# Substitutions in a minibinder against a MEKHLA domain-containing protein

The target is a MEKHLA domain-containing protein.

Target sequence: MDAAMSLQPWQMPEIQDWTQILLDSYEQGLGRSLIPRNTDRLEEAEALFKVPFVVVSHNGAADPLLNYGNQTALDLWELEWSQFCGLPSRLTAEPDQRETRSQMLSDALAKGYIDNYSGIRISSQGRRFRIDRATIWTLRQPDGQPCGQAATFTEWYFLD

Starting binder sequence: QNSRDETEFMRRQMEIFQRRRRRNEGRGGSSRAFRKSLERLLEIFERWFRKAPGNDELEEVLKRFLRLLRR

Predicted structure:
């Protein structure tokens, strides 16, 4: 009765598969690992979910939807996994010095990553915080096809 | 190899976390939220230590982490 109702996101096979895309694409784009790598897909999924920095991603749809947020991201936006996934991605990667969303996606696709994004965000409960330097990278299937974008940042500070 | 990468990652996370904690001191950052984040990080580090029990470098970093949690 309890096991299926209490599964963590990182225990789900599709999230483990997506974690591999997140980590492999980061290495391909940035030339370094986001977390230490090994052959244990479950351990990597758990580690990425539990690290003290934010990792979020969205799918590659025309109006992309969030499809991953680790526990640090969920805590910061004050949302549960089920509330976070499915929201428009405009909530996570919108730059403070705005170019159009289309241009940001095009630049990230061309270069594979952007590492100087900053901006102010607001949690679901109205708590404001500033992100100083976020990295955004293009996600690719093993065959090289783009399938989304991800963002990570290690530092933020609360406003007010 | 893996254990060195894990040790370096652990040190880097402690440094970043301490900086973030200080930066948010008095700005509405929750002590409970930072503590839960540290506890999750500790779960990762203890797992890595159990896989490499003879790694003195990793053990020293873990001990330092635990001392910082008590402050």
């Amino acid at each position: 009765m309890d096991a299926a109702m209490s599964l963590q996101p990182w225990q789900m096979p599709e999230i483990q598969d997506w974690t591999q895309i997140l980590l492999d694409s980061y290495e391909q784009g940035l030339g370094r690992s986001l977390i230490p790598r090994n052959t244990d897909r479950l351990e990597e999924a758990e580690a990425l979910f539990k690290v003290p920095f934010v990792v979020v991603s969205h799918n590659g749809a025309a109006d992309p939807l969030l499809n991953y947020g680790n526990q640090t991201a969920l805590d910061l936006w004050e949302l549960e996994w089920s509330q976070f996934c499915g929201l428009p991605s405009r909530l996570t990667a919108e730059p403070d010095q705005r170019e159009t969303r289309s241009q940001m996606l095009s630049d990230a696709l061309a270069k594979g990553y952007i590492d100087n994004y900053s901006g102010i965000r607001i949690s679901s409960q109205g708590r404001r915080f500033r992100i100083d330097r976020a990295t955004i990278w293009t996600l690719r299937q093993p065959d090289g096809q783009p399938c989304g974008q991800a963002a990570t940042f290690t530092e933020w500070y609360f406003l007010d | 190899q893996n254990s060195r990468d894990e040790t370096e990652f652990m040190r880097r996370q402690m440094e970043i976390f301490q900086r973030r904690r200080r930066r948010n001191e008095g700005r509405g950052g929750s002590s409970r939220a930072f503590r839960k984040s540290l506890e999750r990080l500790l779960e990762i580090f203890e797992r890595w230590f159990r896989k490499a029990p003879g790694n003195d470098e990793l053990e020293e970093v873990l001990k330092r982490f635990l001392r910082l949690l008590r402050r």

All structures and binding effects described here are predicted by computation; none is measured in the laboratory.

## Contacts along the two binder helices

The first candidate carries R23N in helix 1, where arginine forms salt bridges with target D132 and E155 and rests against Y157. Predicted binding moves in neither direction, so the starting design remains the parent sequence. Asparagine keeps only the Y157 contact. The salt bridges appear dispensable, perhaps because water competes effectively for these charges.

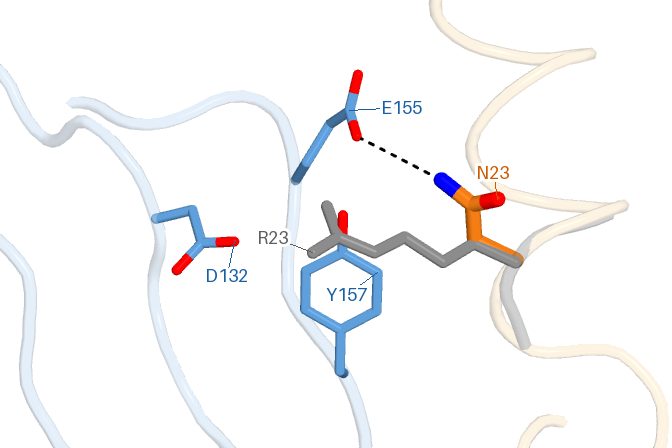
R23N beside target D132, E155 and Y157, with the old side chain in gray, the new one in orange and target residues in blue. Dashes in these pictures mark polar contacts in a single prediction; the text goes by what most predictions agree on, which may be fewer bonds.

Q13E/W48F alters both helices. Binder Q13 lies against target P52 and F53, while binder W48 contacts target P36 and hydrogen-bonds to target E43. The pair makes the binder a far worse partner in the prediction. Glutamate retains only F53, phenylalanine retains only P36, and binder R20 and N24 each lose a hydrogen bond to the target backbone. Either substitution could be responsible.

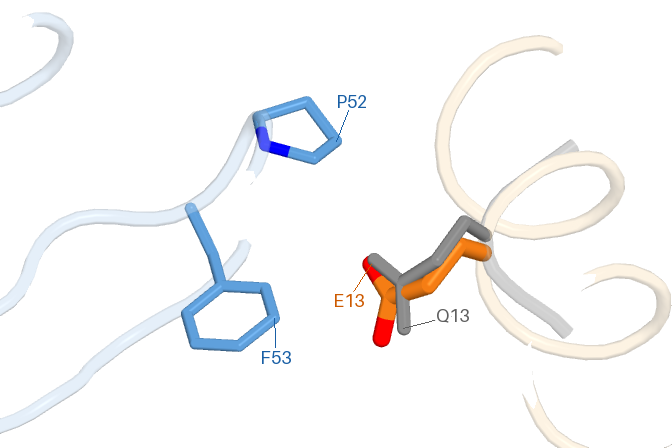
Q13E with target P52 and F53.

I44L replaces a helix 2 isoleucine that sits against target A47, K50 and V51. Computed binding deteriorates relative to the parent sequence. Leucine still reaches A47 and V51 but loses K50. Since the two side chains are isomers, the site probably distinguishes their shapes, preferring a branch close to the backbone.

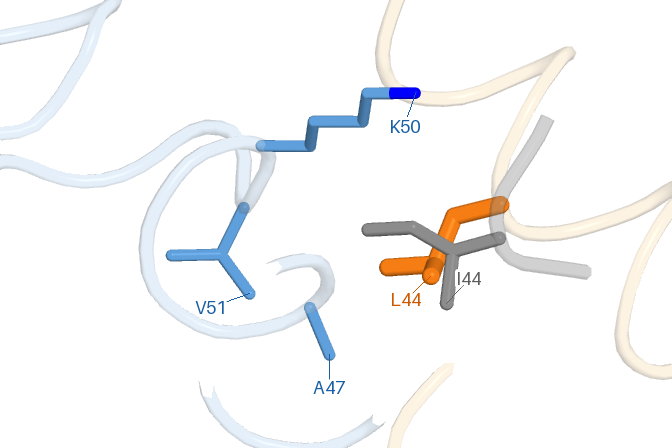
I44L with target A47, K50 and V51.

W48L removes the indole that meets target P36 and E43. It would seem to leave predicted affinity much lower, and the model no longer places the binder reliably. Tryptophan offers both a broad ring for the proline and an NH for the glutamate. Leucine offers neither and phenylalanine only a ring, so both features may matter.

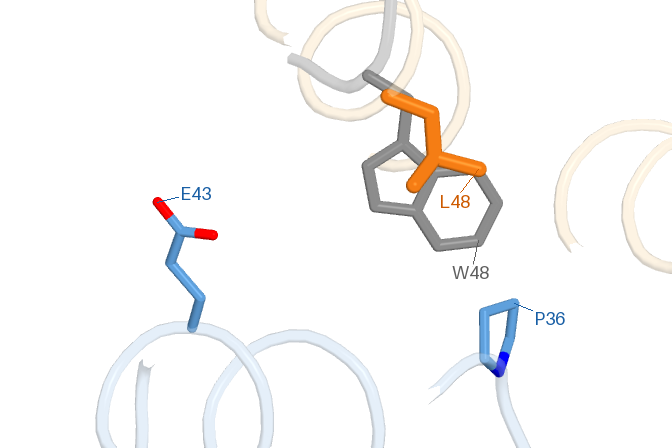
W48L with target P36 and E43.

R20I changes a helix 1 arginine that hydrogen-bonds to the backbone of target P52 and T154 and touches W156. Expected affinity is maintained, and the substitution is not retained. Isoleucine contacts only target E155, but binder S37 and L38 settle against target P52, which may offset the lost bonds.

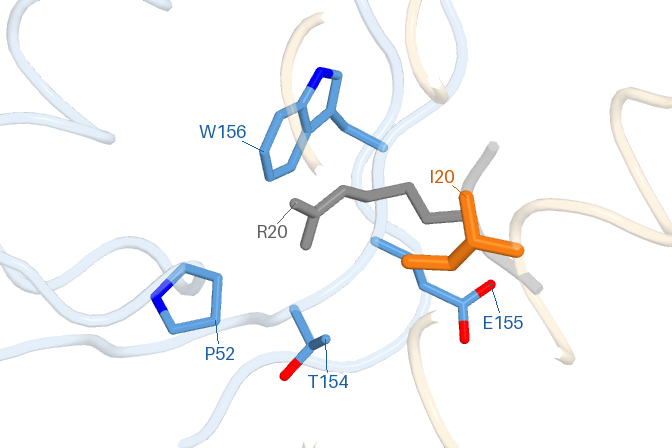
R20I with target P52, T154, E155 and W156.

Q13G deletes the side chain lying against target P52 and F53. The candidate is predicted to be far worse than the parent sequence, with no dependable bound arrangement. Glycine covers neither residue and tends to destabilize helices, and either effect could explain the loss.

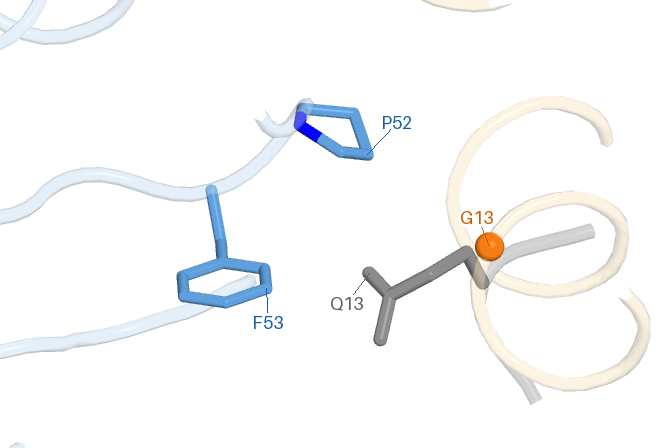
Q13G with target P52 and F53.

R20N returns to the arginine that bonds to the backbone of target P52 and T154. Predicted binding moves upward, and this candidate becomes the parent sequence. Asparagine hydrogen-bonds to the backbone of target T154 and W156 and lies against E155 and W156. A short amide, able both to donate and to accept, plausibly matches this backbone better than flexible arginine or nonpolar isoleucine.

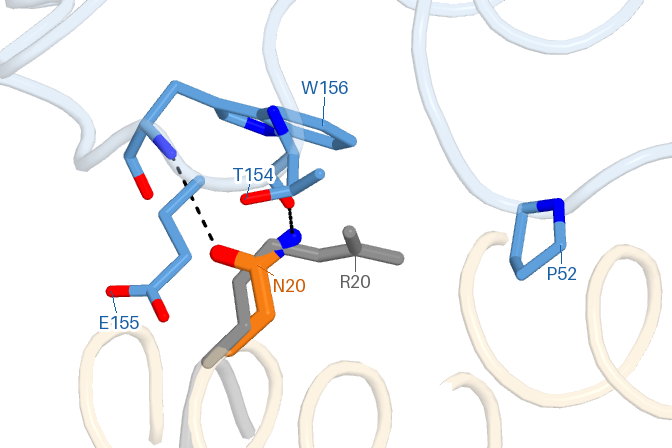
R20N with target P52, T154, E155 and W156.

## The connecting loop and the face of helix 2

R27A shortens a binder loop residue that touches target F158 and hydrogen-bonds to its backbone. In the model, the candidate binds no differently, and the parent sequence stands. Alanine preserves contact with F158, suggesting that the rest of the arginine adds little here.

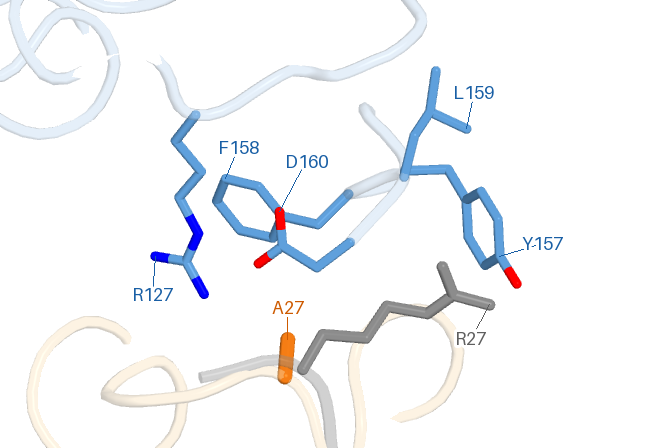
R27A with target R127, Y157, F158, L159 and D160.

R32E/S37I/R47M changes helix 2. Binder R32 has no stable target contact, S37 only grazes target P52, and R47 touches target E43 and forms a salt bridge with E46. Computed binding improves, and all three substitutions enter the parent sequence. E32 remains out of contact, I37 covers target P52 and W156, and M47 lies along target E43, E46 and A47. Binder S30 also reaches target F158, F34 reaches W156, and R40 gains a hydrogen bond to T72. Added nonpolar packing is a plausible cause, although no substitution is tested alone.

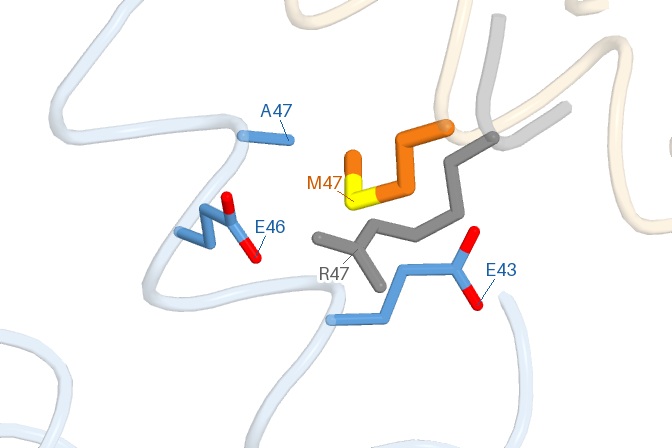
R47M with target E43, E46 and A47.

R40T replaces the binder arginine that lies against target K50 and Q71, hydrogen-bonds to T72 and pairs with D75. This appears to leave modelled affinity lower. Threonine keeps the K50 and Q71 contacts but loses both polar interactions, which probably require arginine's reach and charged tip.

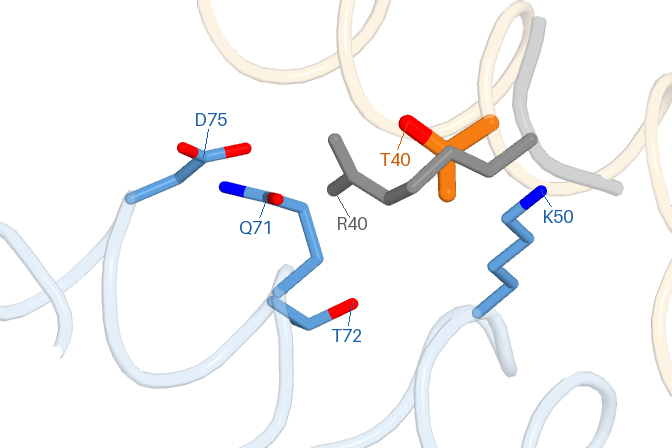
R40T with target K50, Q71, T72 and D75.

## Positions at and around the interface

E8A removes a helix 1 charge that has no persistent target partner. Predicted affinity is maintained, and the parent sequence keeps E8. Alanine makes no lasting contact either, consistent with a position outside the interface.

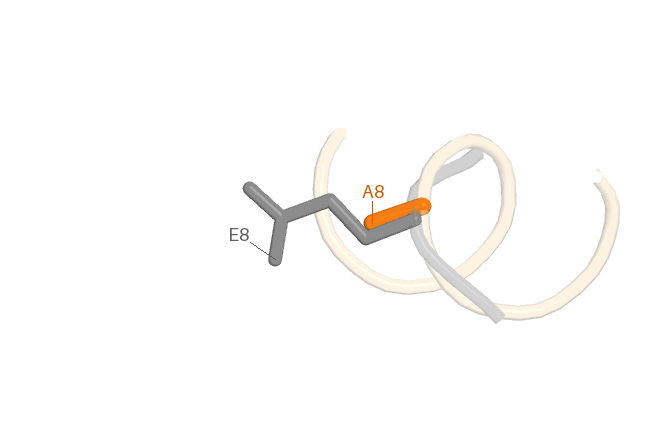
E8A, with no target residue near enough to be drawn.

In N2L/R4E/F34N, binder N2 initially brushes target R37 and N38, R4 has no stable contact, and F34 rests on target W156. The candidate is computed to be worse than the parent sequence. None of the new residues holds a target contact, and binder R27 and S30 lose contact with target F158. Loss of aromatic packing at position 34 is a reasonable explanation, but the other substitutions may contribute.

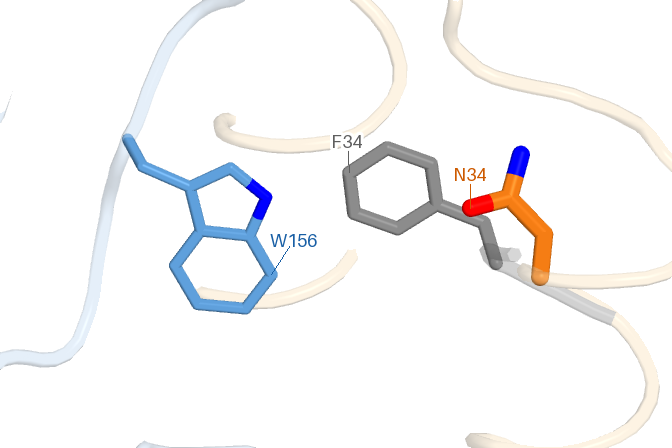
F34N with target W156.

S30L/M47I changes the binder serine touching target F158 and the methionine spanning target E43, E46 and A47. Predicted binding moves sharply downward. Leucine keeps F158, but isoleucine misses A47, binder F34 leaves target W156, and binder E43 comes close to the like-charged target E46. Extra bulk at position 30 or branching at 47 may shift helix 2; the pair cannot distinguish these possibilities.

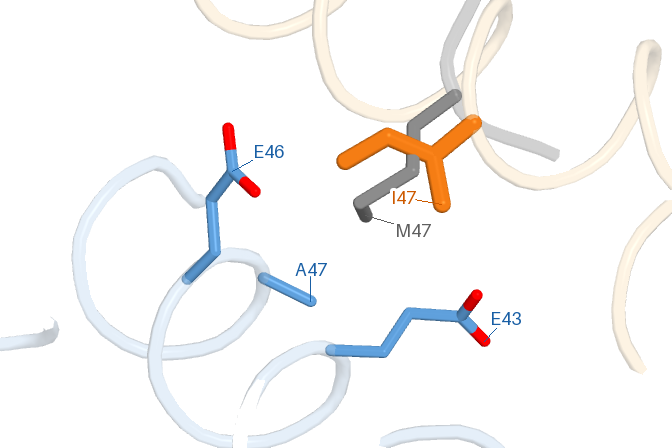
M47I with target E43, E46 and A47.

F9N/R40K replaces the binder phenylalanine nestled among target I35, P36, V51 and F53, along with the arginine bonded to target T72 and D75. The model has this candidate binding far worse. Asparagine touches only P36, probably leaving the hydrophobic patch poorly covered. Lysine, despite its positive charge, retains only target K50 and Q71, as threonine does. Both losses may count.

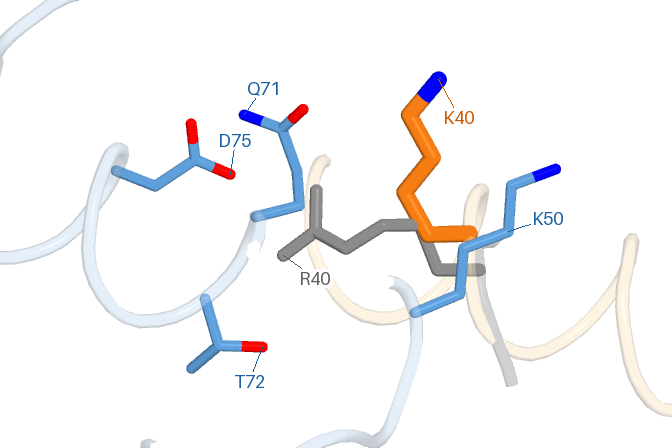
R40K with target K50, Q71, T72 and D75.

N24F/R27H/R40L affects both helices and the loop. Binder N24 hydrogen-bonds to the backbone of target W156 and F158. R27 now touches target Y157 and F158, with a hydrogen bond to the former and a salt bridge to D160, while R40 engages T72 and D75. Computed binding deteriorates greatly. Phenylalanine merely skims W156, histidine has no stable contact, and leucine keeps only target K50 and Q71. Binder N20 also loses its bond to W156. The combined loss of polar interactions probably explains the decline, though their shares are unknown.

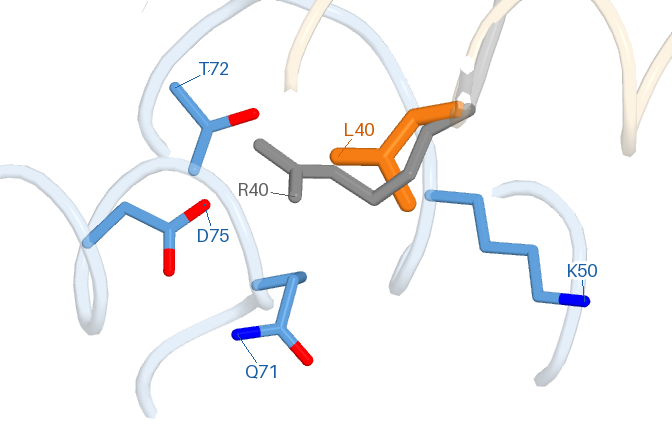
R40L with target K50, Q71, T72 and D75.

R19H replaces a helix 1 arginine that lies against target E155 and forms a salt bridge with it. Predicted affinity seems to stay where it was, and R19 is kept. Histidine makes no lasting contact, so this salt bridge, like those of binder R23, appears to contribute little.

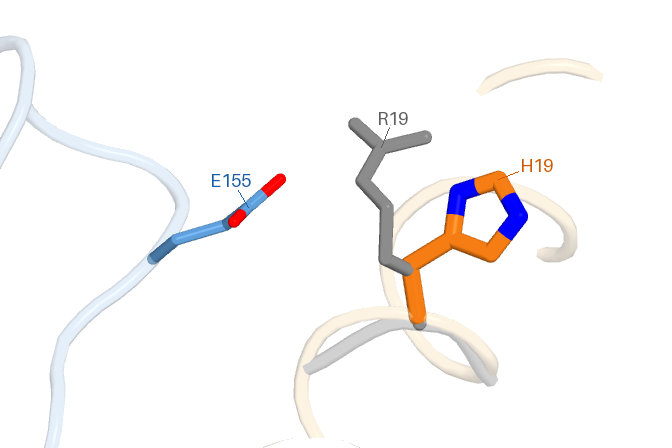
R19H with target E155.

R27I/L41D changes the loop arginine contacting target Y157, F158 and D160, and the helix 2 leucine resting on target P52. Expected affinity decreases steeply, and the binder's placement becomes uncertain. Alanine is tolerated at position 27 in an earlier parent sequence, so suspicion falls on placing a charged aspartate against the proline. A cost from isoleucine in the loop cannot be excluded.

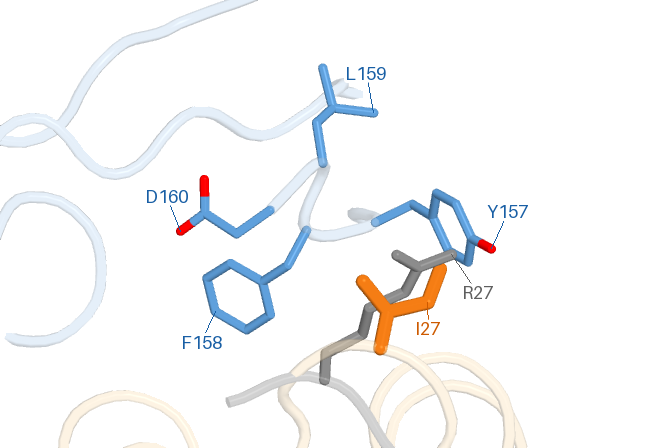
R27I with target Y157, F158, L159 and D160.

R27A/L38A shortens that same arginine beside target Y157, F158 and D160, together with a helix 2 leucine that has no stable target contact. The candidate is predicted to be better and becomes the parent sequence. A27 touches target F158, A38 remains out of contact, and the backbone of binder G28 regains a hydrogen bond to target R127 that was present at the start. The loop may settle more favorably. However, R27A alone is neutral in an earlier background and L38A is never isolated, so neither can take the credit.

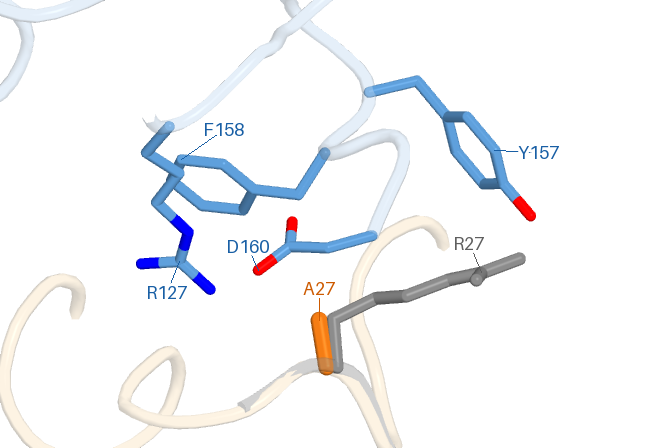
R27A with target R127, Y157, F158 and D160.

## What the target asks of a binder

The best design overall carries R20N/R27A/R32E/S37I/L38A/R47M. It is predicted to bind far better than the starting design, with a confidently modelled interface.

Final binder sequence: QNSRDETEFMRRQMEIFQRNRRRNEGAGGSSEAFRKIAERLLEIFEMWFRKAPGNDELEEVLKRFLRLLRR

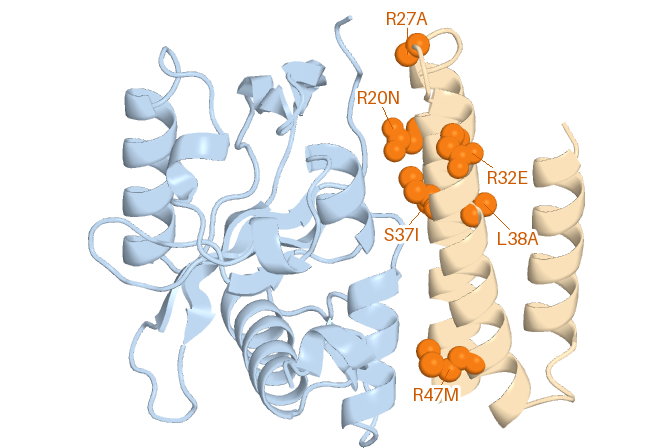
The final complex, with the target in pale blue, the binder in pale orange and side chains that differ from the start as orange spheres.

The predictions favor close packing over the target surface around P36, V51, P52 and F53. Single substitutions support binder Q13 against P52 and F53, W48 against P36 with its hydrogen bond to target E43, and the branched shape of I44. Combined substitutions suggest, less directly, aromatic residues at binder positions 9 and 34 and nonpolar ones at 37, 41 and 47.

The favored polar contacts are specific. A short amide at binder position 20, and probably at 24, suits the target backbone between T154 and F158, while arginine at 40 reaches target T72 and D75. The salt bridges of binder R19 and R23 appear individually expendable, and alanine suffices at 27.

The predictions argue against glycine at binder position 13, leucine at 44 or 48, and replacing R40. More tentatively, they disfavor small polar residues in place of F9 or F34, a negative charge against target P52, and the combination of leucine at binder position 30 with isoleucine at 47.